# Nanobody variants against an archaeal DUF3786 domain-containing protein

Target sequence: MLEDSCGRLLVYISSMSKRKERLKTVSTAVEKTARMLNLDVEVIALKNVNVPIYVYYKDGESEPVPIYCDREREDSTEKVCTALRSMMFVLSFHPKYSALRKIRKEIIRFS

Starting nanobody, numbered sequentially along the chain: QVQLQESGGGLVQAGGSLRLSCAASGSLSNPIEAGWYRQAPGKEREFVAGISSGGFKIYADSVKGRFTISRDNAKNTVYLQMNSLKPEDTAVYYCAVILGGDSPAGLLDMSGVEYWGQGTQVTVSS

Predicted starting complex, target first:
Amino acid sequence: MLEDSCGRLLVYISSMSKRKERLKTVSTAVEKTARMLNLDVEVIALKNVNVPIYVYYKDGESEPVPIYCDREREDSTEKVCTALRSMMFVLSFHPKYSALRKIRKEIIRFS
Amino acid sequence: QVQLQESGGGLVQAGGSLRLSCAASGSLSNPIEAGWYRQAPGKEREFVAGISSGGFKIYADSVKGRFTISRDNAKNTVYLQMNSLKPEDTAVYYCAVILGGDSPAGLLDMSGVEYWGQGTQVTVSS
């Protein structure tokens, strides 16, 4: 039963990107990770820029924190999932991200 | 064939709110992806917000935090809640449907759009 989520993943993408397969790969990894950890997902399309795909974690009113950037390496879906989980695990020990502490075991267990 | 009917446009003062609706009828397949686009006079049609088949919501940076897209699958209707409206939001708003989409890229570049609505005017006065 769904309760309020423990935060959200923000995905910034470029409408000018020529690497559309990377968008599919990264969005799949974000969707899988968010579903497993009960996080919301929001995608923001940036107009008139050509930048890498960035993924941020946001805990309510806090400032978003970058947790993944899809640059020149073409990580597989599994590698992106692992990168997202690893960064969120590290953040879970920081006092500012107390919501991640509540799901720390889930972050490790679903790896 | 799919037919799209937009409603909810109008004239509103800056800071106000409007809710657009897009009712889809006809031969629909699951899942549908839908989006809202807008075109101001003298400008190209641009992406505003979209909802993927999996339920992911996508927003143009210019409307983030002010607009909310939602979908009622039972009514085949997509909504755009527009809050904190600004004069620059003035445009004709179009609903669009993509059948068989597998990536948010199709919403952004319109490459997968198969059906467009006729548009509804939104005018935001200062």

All structures, and every gain, loss or retention of binding, are computed rather than measured.

## CDR2 and CDR3 along the target helix

Variant 1. After F56->R + D102->I, predicted affinity is far lower. In the starting design, F56 of CDR2 rests against target E31 and V41, while D102 of CDR3 grazes target K24. The variant cannot be placed reliably. Loss of the aromatic ring may contribute, but the mutations are not separated. The starting design remains the incumbent.

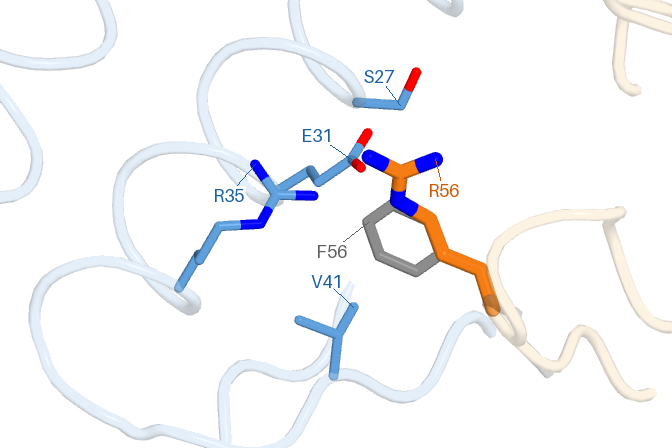
F56->R overlaid on the earlier pose near target E31 and V41, with the old side chain gray, the new one orange and target residues blue. These views use one predicted model apiece and draw its polar contacts as dashes; the discussion ignores those that don't recur across predictions.

Variant 2. The G54->L + P104->V variant is predicted to bind better. In CDR2, L54 reaches target E31, whereas glycine has no persistent partner. In CDR3, V104 keeps the proline's contact with target L23, and framework F47 loses its contact with target A45. Added nonpolar surface against the helix may explain the gain, though either mutation could be responsible. Both are carried forward.

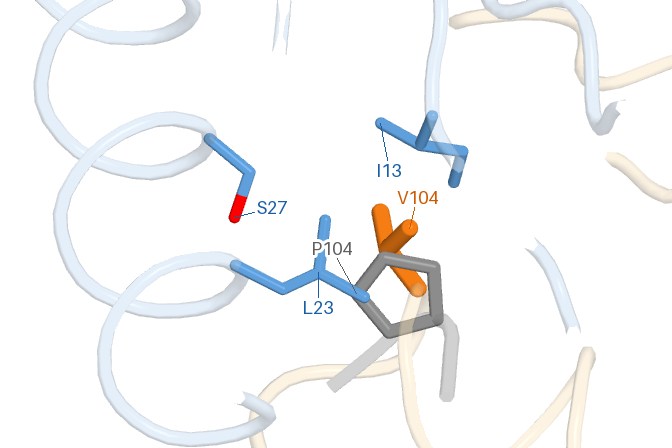
P104->V beside target I13, L23 and S27.

Variant 3. What E33->V + K57->R + S103->L produces is tighter predicted binding. Binder positions 33 (CDR1) and 103 (CDR3) make no lasting target contact before or after. In CDR2, R57 retains the lysine's backbone hydrogen bonding to target V43 and extends it to V41. This suggests better strand pairing, although the arginine is not tested alone. The variant becomes the incumbent.

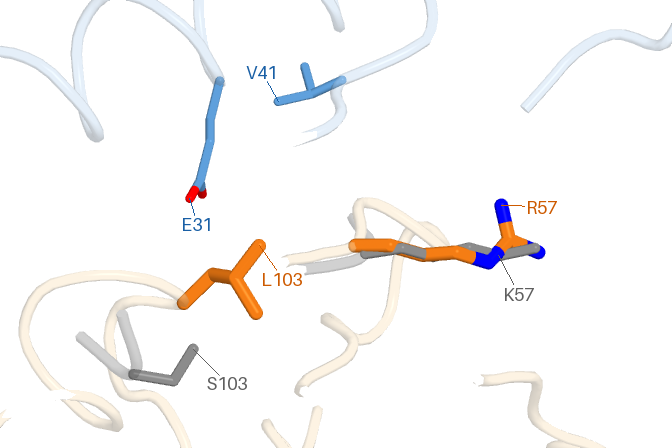
K57->R and S103->L with target E31 and V41.

Variant 4. After R57->V + D102->E, computed affinity drops sharply. In the incumbent, R57 pairs with the backbone of target V41 and V43, and D102 lies against target K24. The variant has no dependable pose. Valine generally suits strands and glutamate keeps the charge, so these contacts do not readily explain the loss.

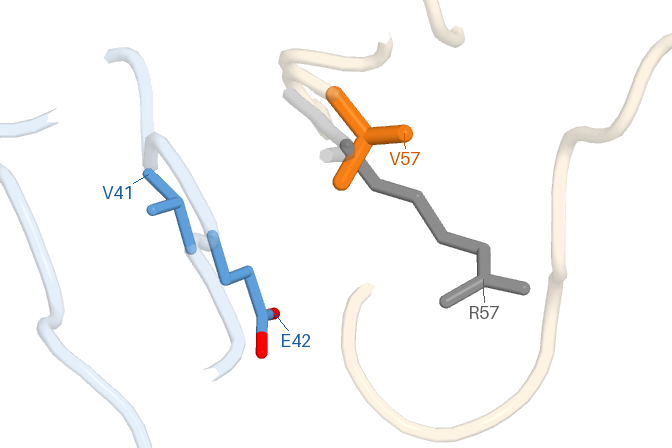
R57->V beside target V41 and E42.

Variant 5. The F56->Y + A105->T + D109->K variant binds far worse in the prediction. Binder F56 contacts target E31, A34, D40 and V41 in the incumbent; in CDR3, A105 has no regular partner and D109 forms a salt bridge with target K20. No clear binding mode emerges after mutation. Placing a lysine beside target K20 could turn attraction into repulsion.

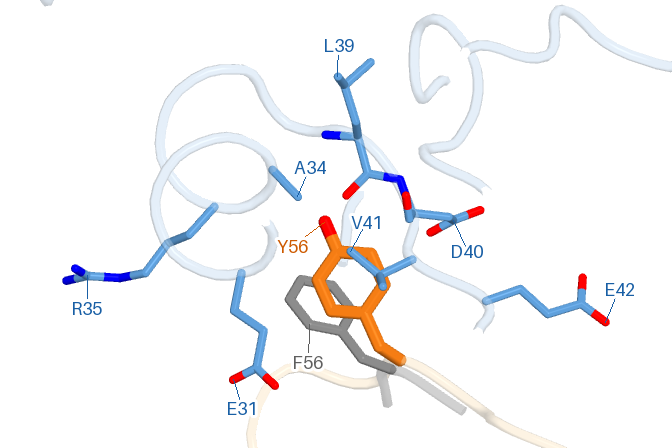
F56->Y overlaid on the earlier pose, among target E31, A34, D40 and V41.

Variant 6. G101->P + D109->Q produces much weaker modelled binding. Binder G101, in CDR3, has no stable target contact, but proline would restrict the loop's backbone. Glutamine removes the charge that pairs D109 with target K20. Either effect could underlie the lack of a credible pose, and the incumbent stands.

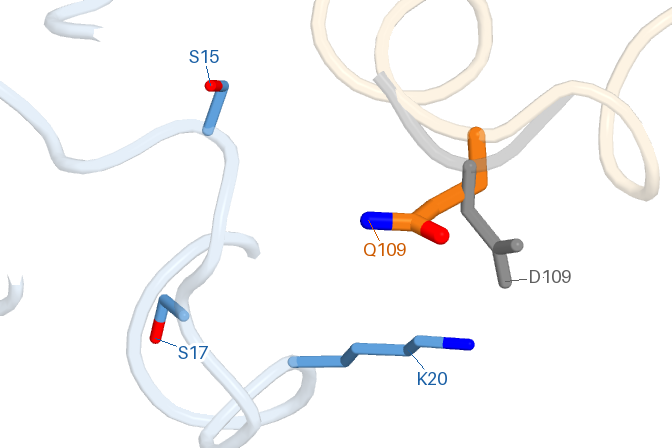
D109->Q overlaid on the earlier pose, near target S15, S17 and K20.

## The CDR2 strand and neighboring loops

Variant 7. After R57->K + D102->V, expected affinity is much lower. The incumbent's R57 bonds to the backbone of target V41 and V43 and its D102 meets target K24, whereas the variant's placement is uncertain. Because lysine at 57 supports strand pairing in the starting design, suspicion falls more on exchanging the CDR3 carboxylate for a branched, nonpolar group.

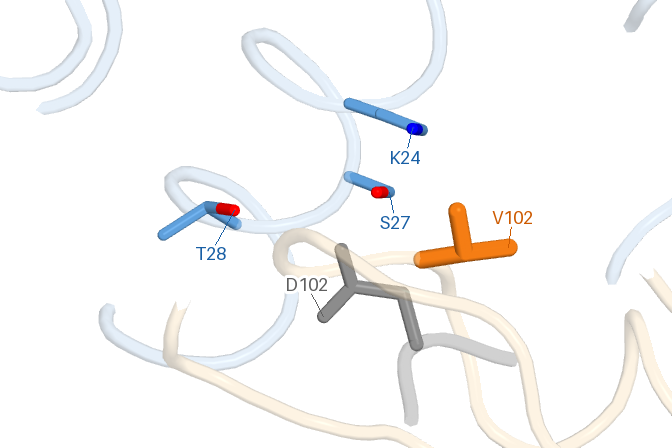
D102->V near target K24, S27 and T28.

Variant 8. The I58->E + Y59->M variant is computed to bind far worse. In the incumbent's CDR2 strand, I58 leans on target V43, while Y59 lies against target E42 and forms backbone hydrogen bonds with V43 and A45. The variant yields no trustworthy complex. A charge beside a nonpolar valine, the loss of an aromatic ring, or both may disrupt the paired strands.

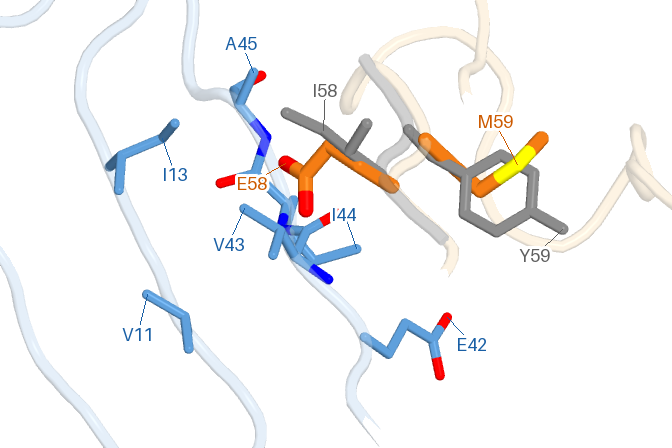
I58->E + Y59->M overlaid on the earlier pose, along target E42, V43, I44 and A45.

Variant 9. What F56->Y produces is essentially unaltered predicted binding. Tyrosine keeps the ring's contacts with target E31, D40 and V41 but not A34. The hydroxyl appears tolerated without benefit, and the incumbent keeps F56. This points to A105->T, D109->K or their combination with the tyrosine as the trouble in variant 5.

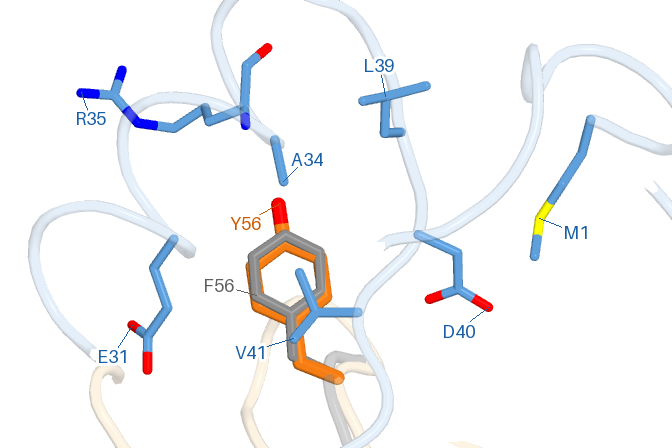
F56->Y among target E31, A34, D40 and V41.

## The surface around target E31 and R35

Variant 10. After S52->N, predicted affinity is higher. Serine at this CDR2 position has no consistent target contact, while asparagine just reaches target E31. The longer amide may offer a polar partner to the carboxylate, though so light a contact explains little. The gain belongs to this mutation alone, and N52 joins the incumbent.

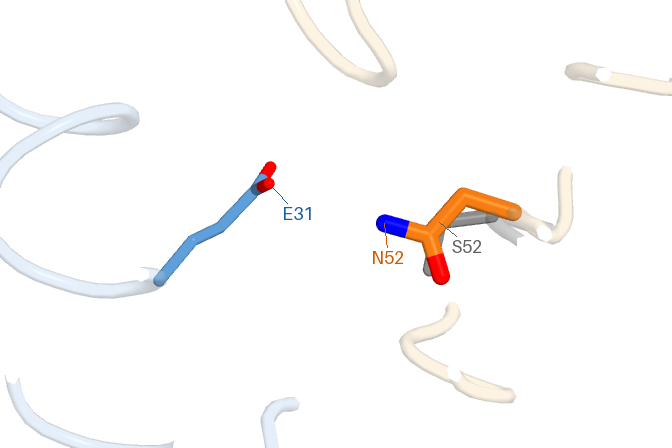
S52->N beside target E31.

Variant 11. The L54->P + F56->L variant is modelled as binding far worse. Binder L54 skims target R35, whereas P54 sits against target E31. L56 keeps target E31 and V41 and gains V43, but gives up A34 and D40. Elsewhere, binder N52 gains a hydrogen bond to target E31, and binder A105 and L108 meet target K20 and A45, respectively. Binder R57 loses its backbone bond to target V41, V104 leaves target S27, and D102 no longer lies near the like charge of target E31. The lost ring and shortened strand pairing plausibly outweigh the new contacts.

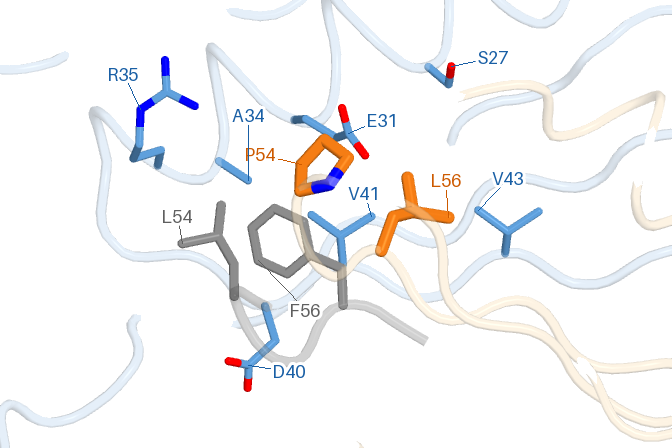
L54->P + F56->L with target E31, A34, R35, D40, V41 and V43.

Variant 12. F56->Y + G101->P produces far weaker computed binding. The incumbent's F56 contacts target E31, A34, D40 and V41, its G101 has no steady partner, and the variant cannot be positioned with confidence. Since tyrosine is tolerated in variant 9, proline is the likelier cause, perhaps through distortion of CDR3.

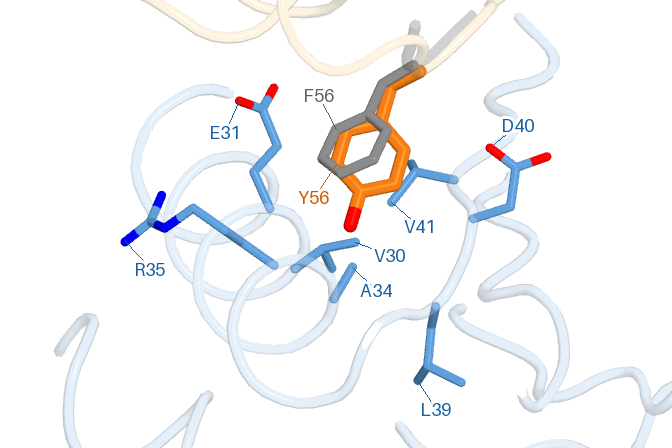
F56->Y overlaid on the earlier pose, near target E31, A34, R35 and V41.

Variant 13. After L54->E + D102->G, modelled affinity falls steeply. In the incumbent, L54 brushes target R35 and D102 lies close to target E31. Removing that like-charge pairing might seem helpful, yet no reliable pose results. Glutamate at 54 may introduce its own repulsion with target E31, or glycine may loosen CDR3.

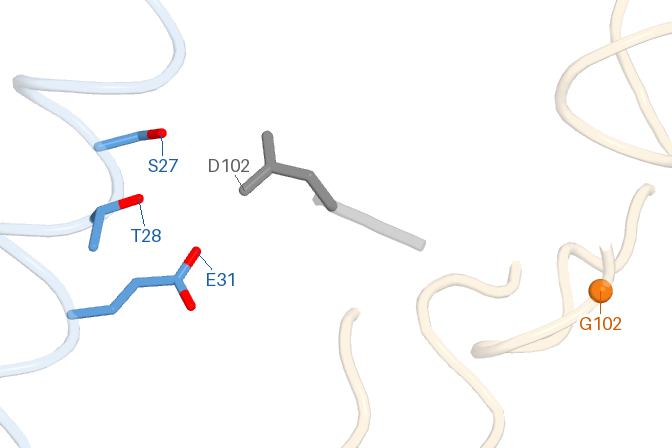
D102->G overlaid on the earlier pose, near target S27, T28 and E31.

## Across the target's helix and sheet

Variant 14. The I58->Y + V104->I variant is predicted to bind much worse. Y58 keeps the isoleucine's contact with target V43 and adds a hydrogen bond to target E31. I104 touches target I13 in place of the valine's partners, S27 and V43. Both original side chains meet target V43, so enlarging them may crowd a shared space, at a cost the hydrogen bond does not repay.

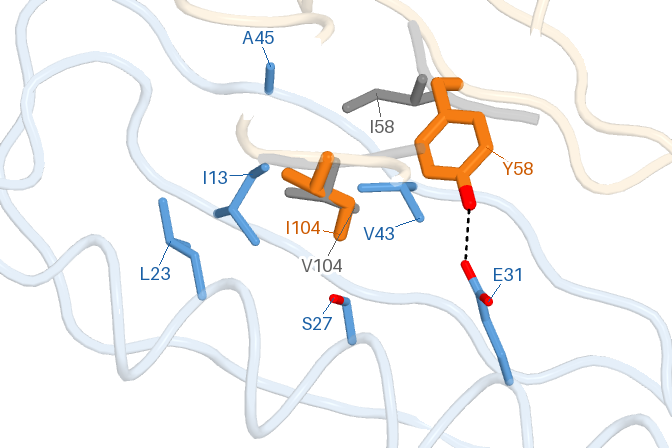
I58->Y + V104->I with target I13, S27, E31 and V43.

Variant 15. What F56->Y + D109->K + E114->D produces is much weaker expected binding. Binder F56 spans target E31, A34, D40 and V41, but neither D109 nor E114 of CDR3 steadily engages the target in this incumbent. The variant has no well-defined pose. Charge reversal at 109 is again a suspect, although the present contacts do not account for it.

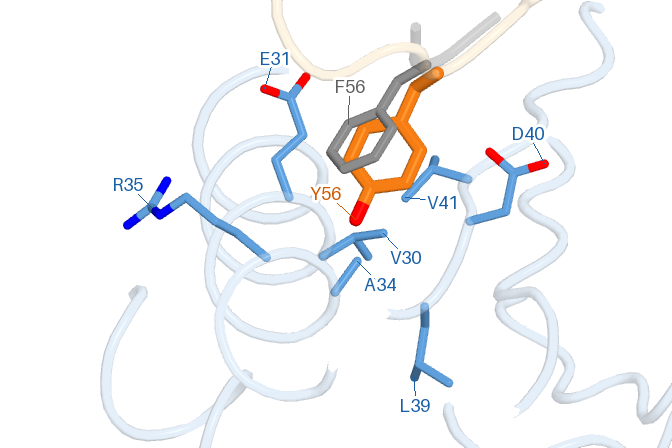
F56->Y overlaid on the earlier pose, beside target E31, A34, D40 and V41.

Variant 16. After L54->D + F56->Y + A105->T, computed affinity is far lower. Binder L54 and A105 only graze target R35 and K24, respectively, and F56 sits between the target helix and strand. The variant's placement is unreliable. As in variant 13, an acid at 54 may be unwelcome near target E31, but the threonine could also contribute.

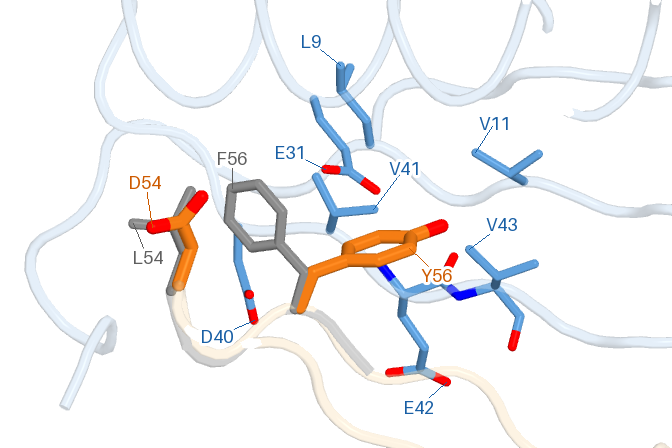
L54->D and F56->Y overlaid on the earlier pose, with target E31, D40, V41 and V43.

Variant 17. The R57->Y + D109->K variant is expected to bind far worse. In the incumbent, R57 pairs with target V41 and V43 and D109 lacks a persistent contact; the variant gives no convincing complex. Tyrosine could in principle make the same backbone bonds, so an indirect effect on conformation or charge balance is possible.

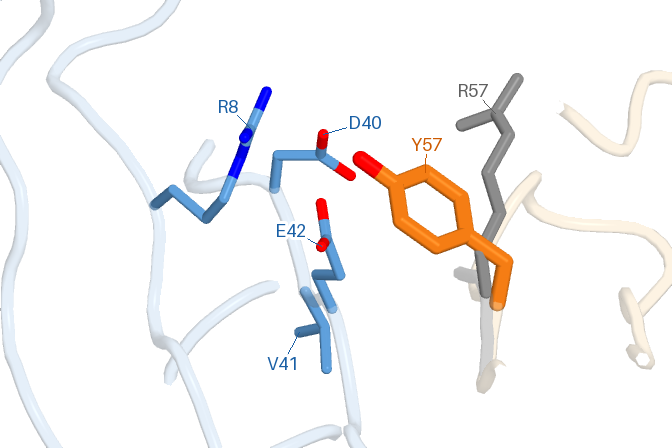
R57->Y overlaid on the earlier pose, near target R8, D40, V41 and E42.

Variant 18. N52->F + L54->H + L108->D produces greatly weakened predicted binding. Binder N52 and L54 lightly touch target E31 and R35, respectively, while L108 of CDR3 rests on target I13 and S15. No secure pose is found for the variant. A carboxylate against target I13 would probably be costly, as might a bulky ring replacing the amide at 52.

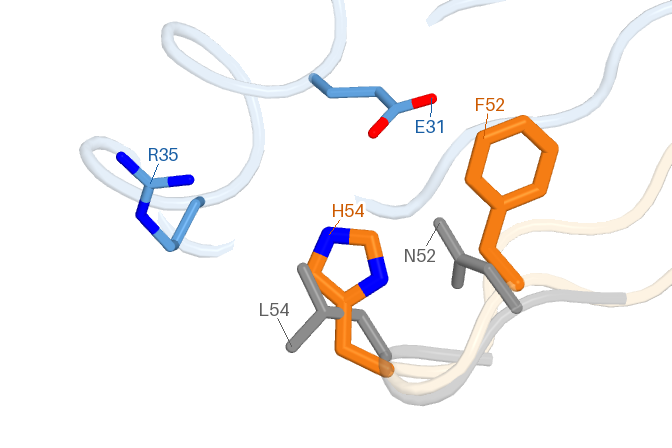
N52->F and L54->H overlaid on the earlier pose, beside target E31 and R35.

Variant 19. After L54->N + I58->T, predicted affinity is about the same. N54 keeps a faint contact with target R35 and also brushes E31, while T58, branched like isoleucine, still meets target V43. Binder N52 gains a hydrogen bond to target E31, F56 reaches target R35 and L103 reaches target E31, but Y59 loses target I44. These shifts appear to balance, and the incumbent is retained.

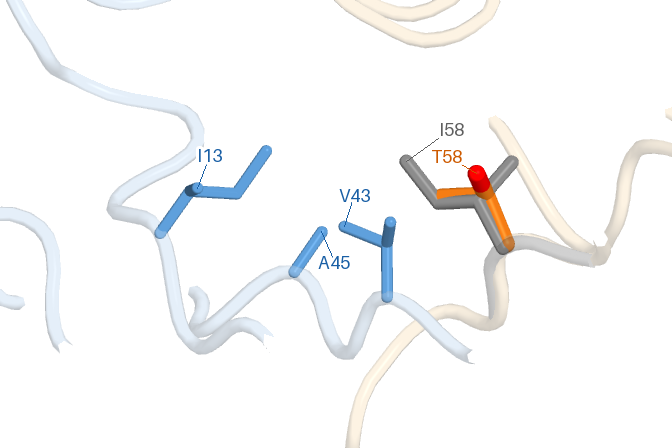
I58->T beside target I13, V43 and A45.

## The whole interface

The best design is variant 10, which carries E33->V + S52->N + G54->L + K57->R + S103->L + P104->V. It is predicted to bind far better than the starting nanobody, and its interface is modelled with confidence.

Final sequence: QVQLQESGGGLVQAGGSLRLSCAASGSLSNPIVAGWYRQAPGKEREFVAGINSLGFRIYADSVKGRFTISRDNAKNTVYLQMNSLKPEDTAVYYCAVILGGDLVAGLLDMSGVEYWGQGTQVTVSS

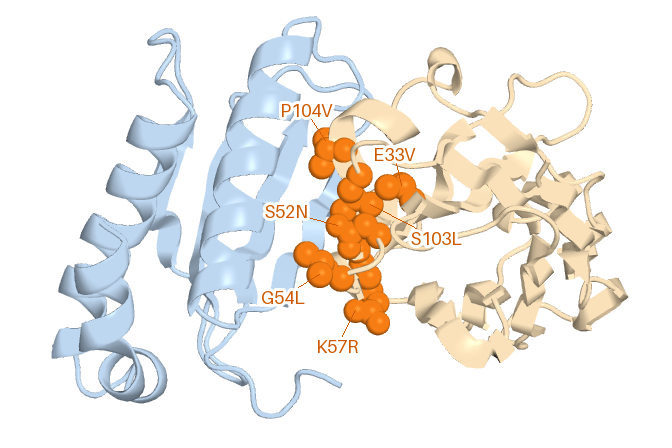
The final complex, with the target pale blue, the binder pale orange and side chains that differ from the start as orange spheres.

The predictions favor a binder that pairs with the target strand from V41 to A45, here through the backbones of R57, Y59 and framework D61. Around this pairing, binder Y59, D61 and K64 cover target I44, and binder E46 forms a salt bridge with target K47. Among binder side chains, the predictions favor an aromatic ring at 56, isoleucine or threonine at 58, and asparagine at 52, the only gain isolated by a single mutation. Arginine at 57, leucine or asparagine at 54, a compact valine at 104 and a nonpolar leucine at 108 are supported only by combined mutations.

The predictions disfavor acids at binder positions 54, 58 and 108, nonaromatic residues at 56, proline at 101, and joint enlargement of 58 and 104. Every variant replacing D102 or D109 also has much weaker predicted binding, although neither aspartate makes a clearly favorable final contact. These warnings all come from variants with several mutations, so individual blame is uncertain, but the cautious choice is to preserve the CDR3 aspartates and G101 along with the paired strand.